The starting design is a nanobody modelled against a putative tail protein from Pseudomonadota.

Target sequence: MKPILCLDFDGVIHSYNSGWKGARNIPDSPVDGAIEFLEDATSDFDVQIFSSRSNQWGGRRAMRKWLFKHIAIFFSEDPNPKANMHDSGFTSCTQELMMKIKFPNKKPPAMIGLDDRVLTFSGEWPDMEKLKNFKPWNKKGDKA

Starting design: EVQLVESGGGLVQAGGSLRLSCVASGITLDLEIMAWYRQPPGNERDWVATIYDEVIAYADSVKGRFTVSRDNAKNTLYLQMNSLEPEDTATYYCWDWLSEIWGQGTLVTVSS

A model of the two together, with the target as the first chain:
Amino acid sequence: MKPILCLDFDGVIHSYNSGWKGARNIPDSPVDGAIEFLEDATSDFDVQIFSSRSNQWGGRRAMRKWLFKHIAIFFSEDPNPKANMHDSGFTSCTQELMMKIKFPNKKPPAMIGLDDRVLTFSGEWPDMEKLKNFKPWNKKGDKA
Amino acid sequence: EVQLVESGGGLVQAGGSLRLSCVASGITLDLEIMAWYRQPPGNERDWVATIYDEVIAYADSVKGRFTVSRDNAKNTLYLQMNSLEPEDTATYYCWDWLSEIWGQGTLVTVSS
């Protein structure tokens, strides 16, 4: 059995440049390299996407729809790809990759995870000011 | 509750045709990413076709022989299968990518 890799969605797979627009509204592109990463990761891990959207009505459906679209774009051979889901991007590769990725409604017992809004706990408690001023990688320069 | 119910399977001679139906409830088909899969006896499920909006894609093994269509008024997905070969013998399933629901399947047997 492959170990579980738990991925957050916003700020990890989904670039999240627009901020929160509701659980069902996912307006931004993938983070650069995200689809390649998913391809590599599913070879070694049981990849599961778990997000604050995962327990909100329609959230997992929206993430699956968004991810299917962007995987299809990734495999597209259309010389002028569009933002929509049409063209030859619906390949067997698209279907196979999507089938390998899970969207649980509960936090899985993961070996490890990627999340843009957590700190690895070192055994030492951080200062409250560091927590209050925390900014994820894609919000540097924004006020907290 | 989302439900998908396939029908239209049966026994057909090689070279023949069948039309499969998948009636959906609990979802509106034109808002979903729908697929046909098939499972030959003793084998894994294989992708056959996917439809979303106006985009339809087919597995290489069925291109030119199978056609997917949708009747939104009946909330029904169709698979028109022409020039059937014994290798097409399988249980055929419809699948909704967004709800992750399988139908019960309908058996197609193609005799030589």
């Amino acid at each position: 059995m492959k170990p579980i890799l738990c991925l957050d969605f916003d700020g990890v797979i989904h670039s999240y440049n627009s901020g929160w627009k509701g659980a069902r509204n996912i307006p931004d592109s993938p983070v650069d390299g995200a689809i390649e990463f998913l391809e590599d990761a599913t070879s070694d891990f049981d990849v599961q996407i778990f997000s604050s959207r995962s327990n909100q009505w329609g959230g997992r459906r929206a993430m699956r729809k968004w991810l299917f679209k962007h995987i299809a774009i990734f495999f597209s051979e259309d010389p002028n790809p569009k933002a929509n889901m049409h063209d030859s991007g619906f390949t067997s590769c698209t279907q196979e990759l999507m089938m390998k990725i899970k969207f649980p409604n509960k936090k899985p017992p993961a070996m490890i995870g990627l999340d843009d809004r957590v700190l690895t706990f070192s055994g030492e408690w951080p200062d409250m000011e560091k927590l209050k001023n925390f900014k994820p990688w894609n919000k540097k320069g924004d006020k907290a | 509750e989302v439900q998908l119910v396939e029908s239209g399977g049966g026994l057909v001679q090689a070279g023949g045709s069948l039309r499969l139906s998948c009636v959906a409830s609990g979802i509106t088909l034109d808002l979903e990413i729908m697929a046909w899969y098939r499972q030959p006896p003793g084998n894994e499920r294989d992708w056959v076709a996917t439809i979303y909006d106006e985009v339809i894609a087919y597995a290489d093994s069925v291109k030119g022989r199978f056609t997917v269509s949708r009747d939104n008024a009946k909330n029904t997905l169709y698979l028109q299968m022409n020039s059937l070969e014994p290798e097409d013998t399988a249980t055929y399933y419809c699948w909704d990518w967004l709800s992750e629901i399988w139908g019960q399947g309908t058996l197609v047997t193609v005799s030589s």

Residues are numbered sequentially along each chain, not by an antibody scheme. All structures and binding outcomes here are computational predictions, with nothing measured.

The binder covers a mostly helical patch. In its CDR3, Trp97 lies against the target's Phe68, Gln95, Met98 and Met99, Leu98 rests along target Arg61, Arg64 and Lys65, and Glu100 forms a salt bridge with target Arg64. In CDR1, Glu32 pairs with target Arg61 and Ile33 meets target Phe68. CDR2 faces the target loop around Phe90, while binder Tyr37 and Trp95 cover target Met99 and framework Trp47 lies over target Thr91, Ser92 and Gln95.

Each variant is compared with the parent sequence, meaning the best design so far.

## Histidine at 55

Does V55H damage binding to the target? It does; predicted binding suffers badly. Binder Val55, in CDR2, sits against the target's His86 and Phe90. With a polar ring in its place, the model finds no reliable way to seat the binder, so there are no new contacts to explain the loss.

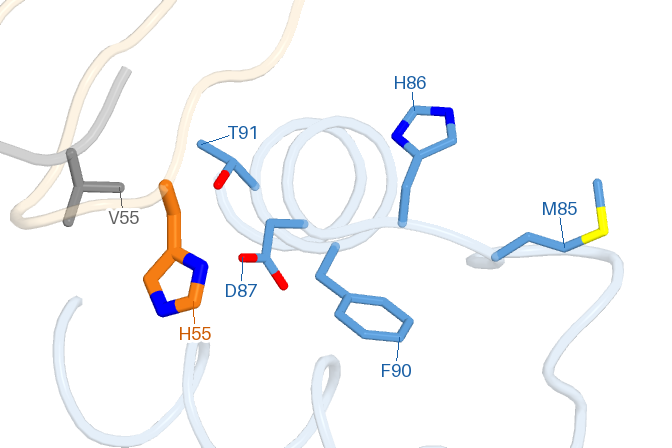
V55H near target His86 and Phe90, with the old side chain in gray, the new one in orange and target residues in blue. Each close-up shows one of several predicted models, with close polar atoms joined by dashes; the text goes by what most predictions agree on, which may be fewer bonds.

## Leucine at 97, asparagine at 99

After W97L and S99N, how well does this binder bind? Probably about as well as before. Binder Trp97 spans the target's hydrophobic patch, hydrogen-bonds to target Gln95 and makes a backbone hydrogen bond with target Arg64. Leu97 keeps only target Phe68, and Asn99, like the serine, just grazes target Arg61 and Arg64. The contacts do not explain why so much can be lost at no apparent cost. The parent sequence stays.

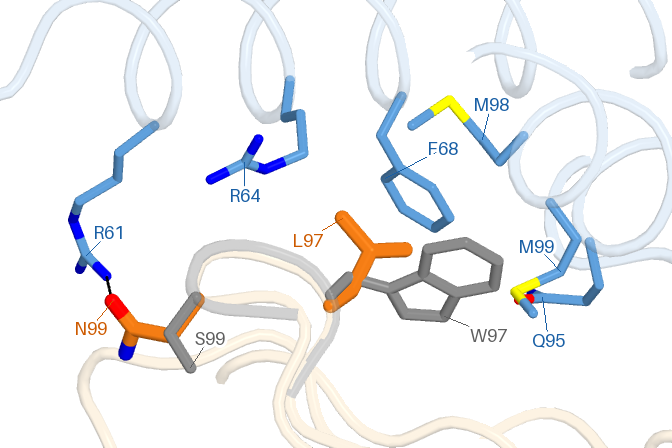
W97L and S99N with target Arg61, Arg64, Phe68, Gln95, Met98 and Met99.

## Arginine at 50

Is the T50R variant likely to gain or lose affinity? It is predicted to lose a great deal. Binder Thr50, in CDR2, hydrogen-bonds to target Gln95, and the arginine variant yields no dependable complex. A long, charged side chain probably cannot fit the space that threonine occupies.

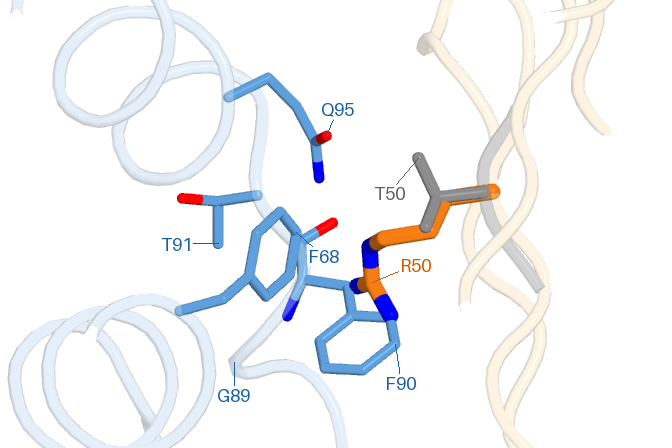
T50R laid onto the earlier design's pose, near target Phe68, Phe90 and Gln95.

## Glutamate at 31, lysine at 55

Is binding lower or higher after L31E and V55K? Higher, by prediction. In CDR1, Leu31 has no consistent contact, whereas Glu31 brushes target Lys65 and may suit this positively charged helix. Lys55 gives up valine's contacts with target His86 and Phe90 and finds no stable partner here. Elsewhere, binder Trp47 gains contact with target Ser88 and a hydrogen bond to target Gln95, and binder Asp60 hydrogen-bonds to that same serine.

A small shift in seating may underlie the gain, but neither mutation can be credited alone. Both enter the parent sequence.

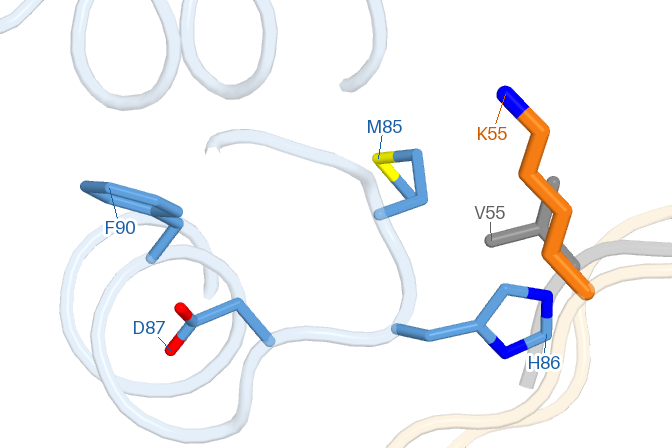
V55K with target Met85, His86, Asp87 and Phe90.

## Tyrosine at 99

Is binding enhanced by S99Y? No, it is predicted to be sharply diminished. Binder Ser99 only skims target Arg61 and Arg64. Tyrosine leans on Arg61, but binder Trp97 loses its backbone hydrogen bond with target Arg64. The bulky ring may nudge CDR3 out of position, costing more than its new contact provides.

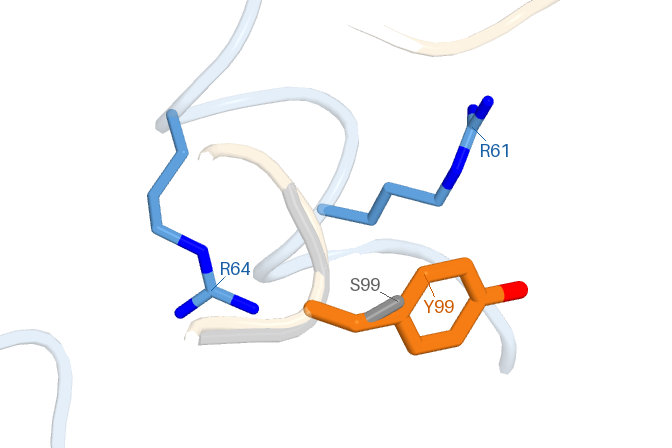
S99Y beside target Arg61 and Arg64.

## Tryptophan at 52

Does Y52W hurt binding? No, it is predicted to help. In the current parent sequence, Tyr52 of CDR2 rests only against target Lys69. Tryptophan keeps that contact and extends to target Lys65, Phe68, Met85 and Phe90. Its broader ring suits a surface of aromatic groups, methionine and the hydrocarbon stems of lysines.

This coverage apparently outweighs some losses: binder Trp47 gives up target Ser88 and its hydrogen bond to target Gln95, and binder Thr50 no longer presses against that glutamine. Y52W is carried forward.

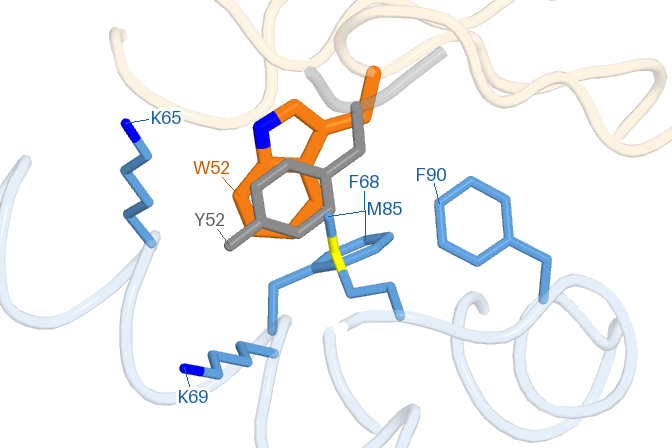
Y52W among target Lys65, Phe68, Lys69, Met85 and Phe90.

## Leucine at 97

Does W97L by itself damage binding? It does; modelled binding falls steeply. Leucine reaches target Phe68 and Met98 but loses Gln95, Met99 and the backbone hydrogen bond with Arg64. Binder Trp47 also slips off target Gln95, and binder Trp52 off target Lys65.

Leucine seems too small to replace the indole in this parent sequence. Its earlier tolerance came alongside S99N and before the retained mutations, and either difference could matter.

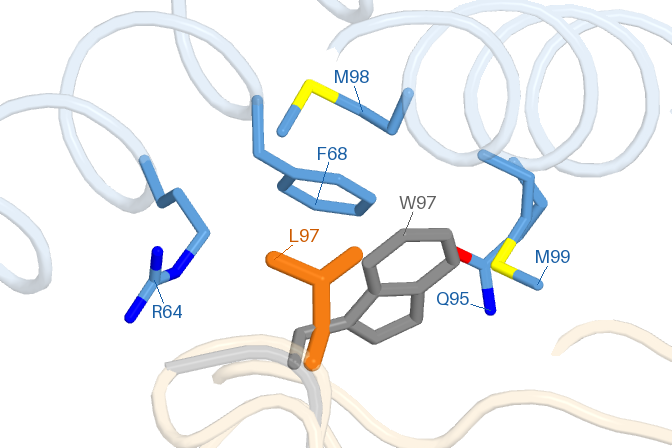
W97L with target Arg64, Phe68, Gln95, Met98 and Met99.

## Isoleucine at 97

After W97I, how well does this binder bind? Probably far less well than before. Of the tryptophan's target partners, only Phe68 remains, and the hydrogen bonds to Arg64 and Gln95 disappear. Hydrophobicity alone appears insufficient in this background, since isoleucine has neither the indole's reach nor its hydrogen-bonding nitrogen.

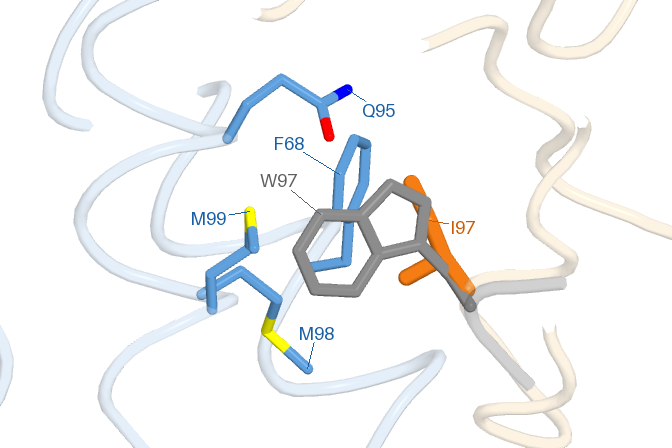
W97I with target Phe68, Gln95, Met98 and Met99.

## Leucine at 97, arginine at 100

Is the variant with W97L and E100R likely to gain or lose affinity? A large loss is predicted. Leu97 again holds only target Phe68 and Met98. Arg100 meets target Phe103 and hydrogen-bonds to the backbone of target Met98 and Ile101, but it replaces the salt bridge to target Arg64 with a close approach of like charges. Binder Trp52 loses target Lys65 and Lys69, and binder Trp47 trades target Gln95 for Ser88.

The charge reversal looks unfavorable, though W97L alone already causes a large drop, so the cost of E100R is uncertain.

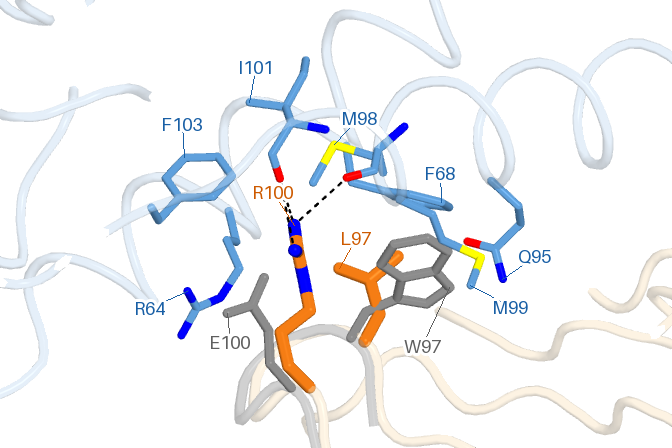
W97L and E100R with target Arg64, Phe68, Met98, Ile101 and Phe103.

## Aspartates at 31 and 33

Is binding lower or higher after E31D and I33D? Much lower, by prediction, and the binder no longer settles into a trustworthy pose. In the parent sequence, Glu31 now lightly touches target Arg61, while Ile33 lies against target Phe68. E31D keeps its charge, but I33D puts a carboxylate against a hydrophobic ring. That makes I33D the likelier cause, although neither is tested separately.

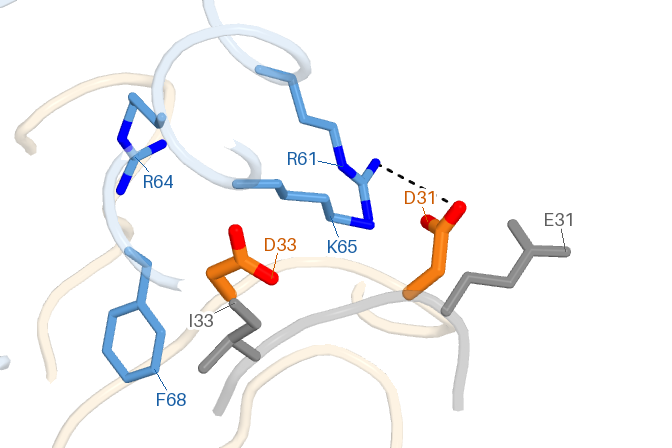
I33D and E31D near target Arg61, Arg64, Lys65 and Phe68.

## Aspartate at 57, phenylalanine at 99

Is binding enhanced by A57D with S99F? No, the prediction is far weaker. Binder Ala57, in CDR2, touches target Phe90, whereas aspartate moves to target Ser88 and Thr91. Phe99 leans on target Arg61, as tyrosine did. Binder Thr50 picks up target Thr91, but binder Trp52 loses target Lys65, and both it and binder Lys55 lose target Met85. The charge near Phe90, the ring at 99, or both may be displacing the loops.

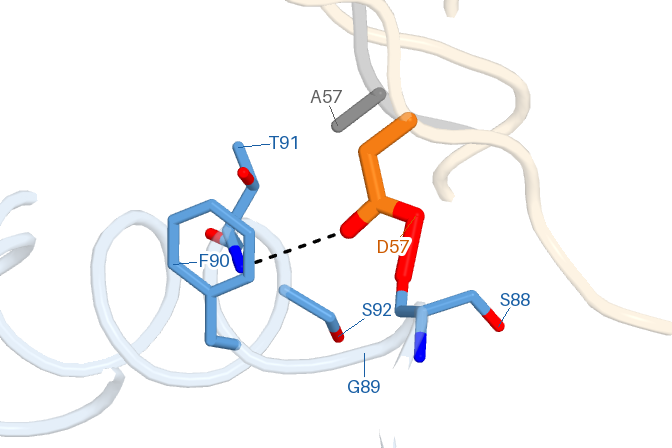
A57D beside target Ser88, Phe90 and Thr91.

## Leucine at 97, tyrosine at 98

Do W97L and L98Y together hurt binding? Yes, severely in the prediction, which offers no convincing arrangement of the complex. Binder Leu98 normally lies along target Arg61, Arg64 and Lys65 and, like Trp97, hydrogen-bonds to Arg64 through its backbone. Changing both may unseat CDR3, but W97L is costly enough here to obscure the tyrosine's effect.

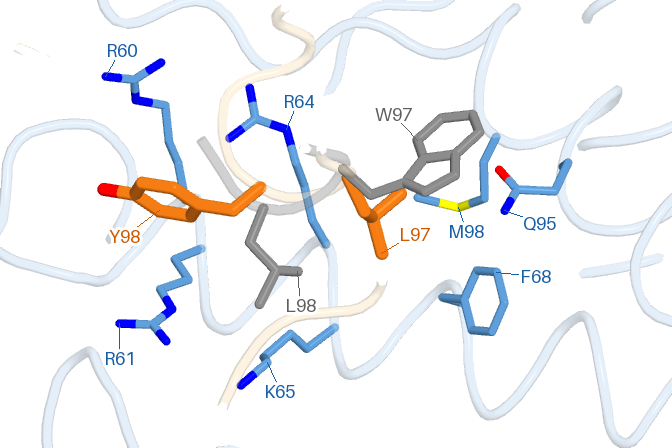
W97L and L98Y near target Arg61, Arg64, Lys65, Phe68, Gln95 and Met98.

## Tryptophan at 50

Does T50W damage binding? It does; a major loss is predicted, with no reliable binding pose. The mutation removes the threonine hydroxyl that can hydrogen-bond to target Gln95 and adds a large ring. Arginine and tryptophan differ greatly in chemistry yet fare alike, which suggests that binder position 50 has little spare room.

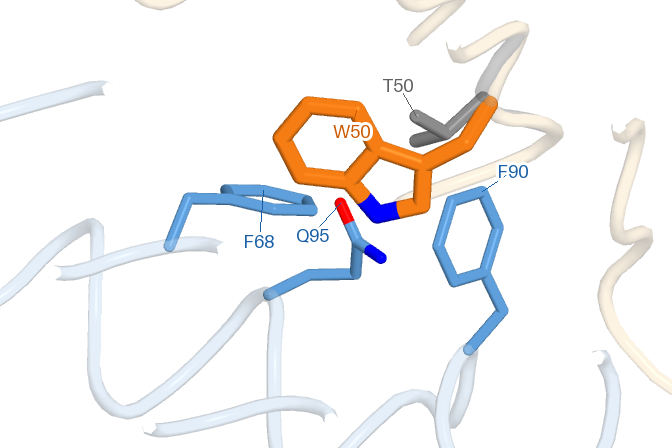
T50W laid onto the earlier design's pose, near target Phe68, Phe90 and Gln95.

## Glycine at 57

After A57G, how well does this binder bind? Probably better than before. Without alanine's methyl group, binder position 57 only brushes target Phe90. However, binder Trp47 now reaches that ring, and binder Ile33 gains target Lys65. Removing the side chain may let the surfaces settle closer together. A57G joins the parent sequence.

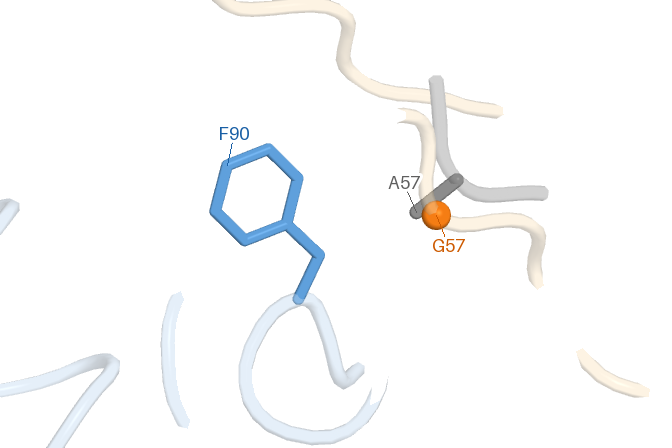
A57G next to target Phe90.

## Proline at 50, valine at 98

Is the variant with T50P and L98V likely to gain or lose affinity? It is expected to lose heavily, and no credible complex emerges. Binder Thr50 now touches target Phe90 as well as hydrogen-bonding to target Gln95. Proline lacks the hydroxyl and may distort the strand, while valine has less reach than Leu98 along target Arg61, Arg64 and Lys65. Either mutation could be responsible.

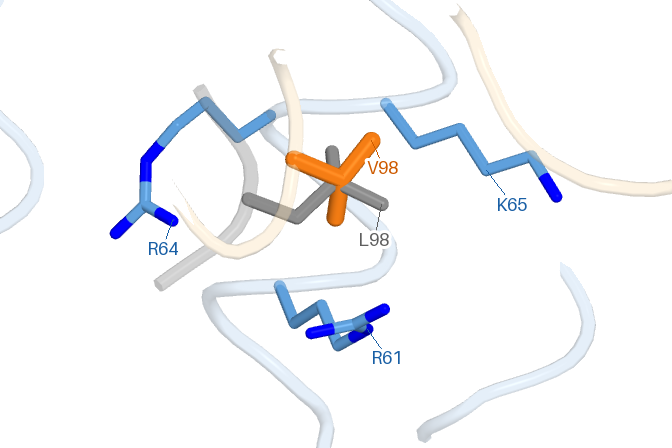
L98V beside target Arg61, Arg64 and Lys65.

## Phenylalanine at 56

Is binding lower or higher after I56F? Neither; it is predicted to be essentially the same. Binder Ile56, in CDR2, makes only glancing contact with target Asp87 and Phe90. Phe56 hydrogen-bonds to target Ser88 through the backbone, and its ring finds no firm partner. This side chain seems peripheral, and the parent sequence keeps isoleucine.

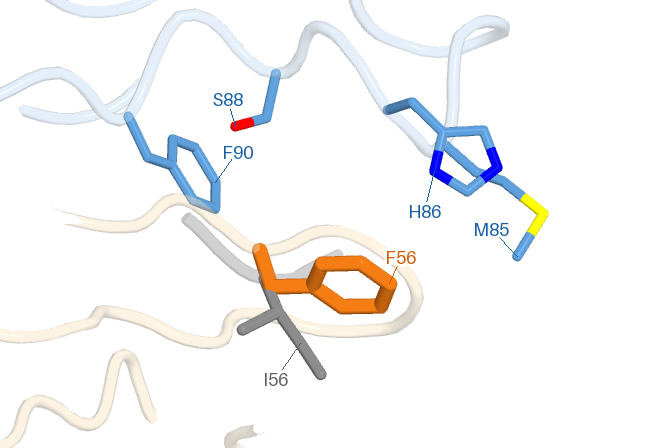
I56F with target Met85, His86, Ser88 and Phe90.

## The resulting design

The best design overall carries L31E, Y52W, V55K and A57G. Its interface is modelled with confidence, and it is predicted to bind far better than the starting design.

Final sequence: EVQLVESGGGLVQAGGSLRLSCVASGITLDEEIMAWYRQPPGNERDWVATIWDEKIGYADSVKGRFTVSRDNAKNTLYLQMNSLEPEDTATYYCWDWLSEIWGQGTLVTVSS

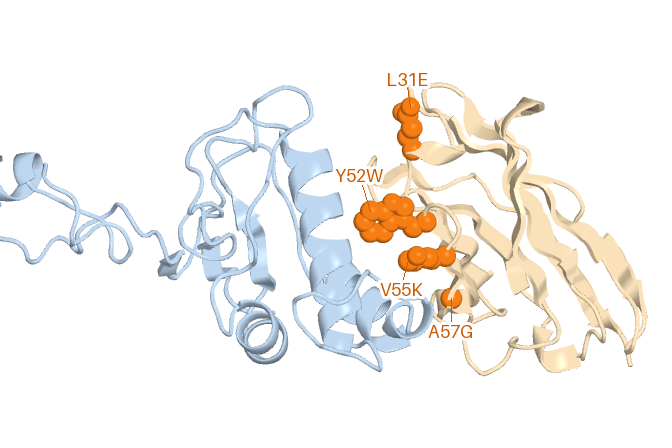
The whole final complex, with the target in pale blue, the binder in pale orange and side chains that differ from the start as orange spheres.

The predictions favor broad aromatic coverage of this target. Binder Trp97 spans target Phe68, Gln95, Met98 and Met99, with binder Tyr37, Trp95 and Trp102 also meeting that last methionine. Binder Trp52 bridges target Lys65, Phe68, Lys69 and Phe90. Around Phe90, the models prefer a close fit: glycine at binder position 57, a small, hydrogen-bonding threonine at 50 and Trp47 alongside. Binder Lys55, adopted together with Glu31, ends up against target His86 and Phe90.

Along the target's basic helix, the favored design keeps acidic Glu32 and Glu100 opposite target Arg61 and Arg64, hydrophobic Ile33 and Leu98 against the helix, and CDR3's backbone hydrogen bonds to Arg64. The predictions argue against bulk at binder position 50, histidine at 55, an aromatic ring at 99 and a smaller aliphatic residue at 97 in the improved background. Less certainly, since the evidence comes from paired mutations, they also disfavor acids at 33 or 57 and a positive charge at 100.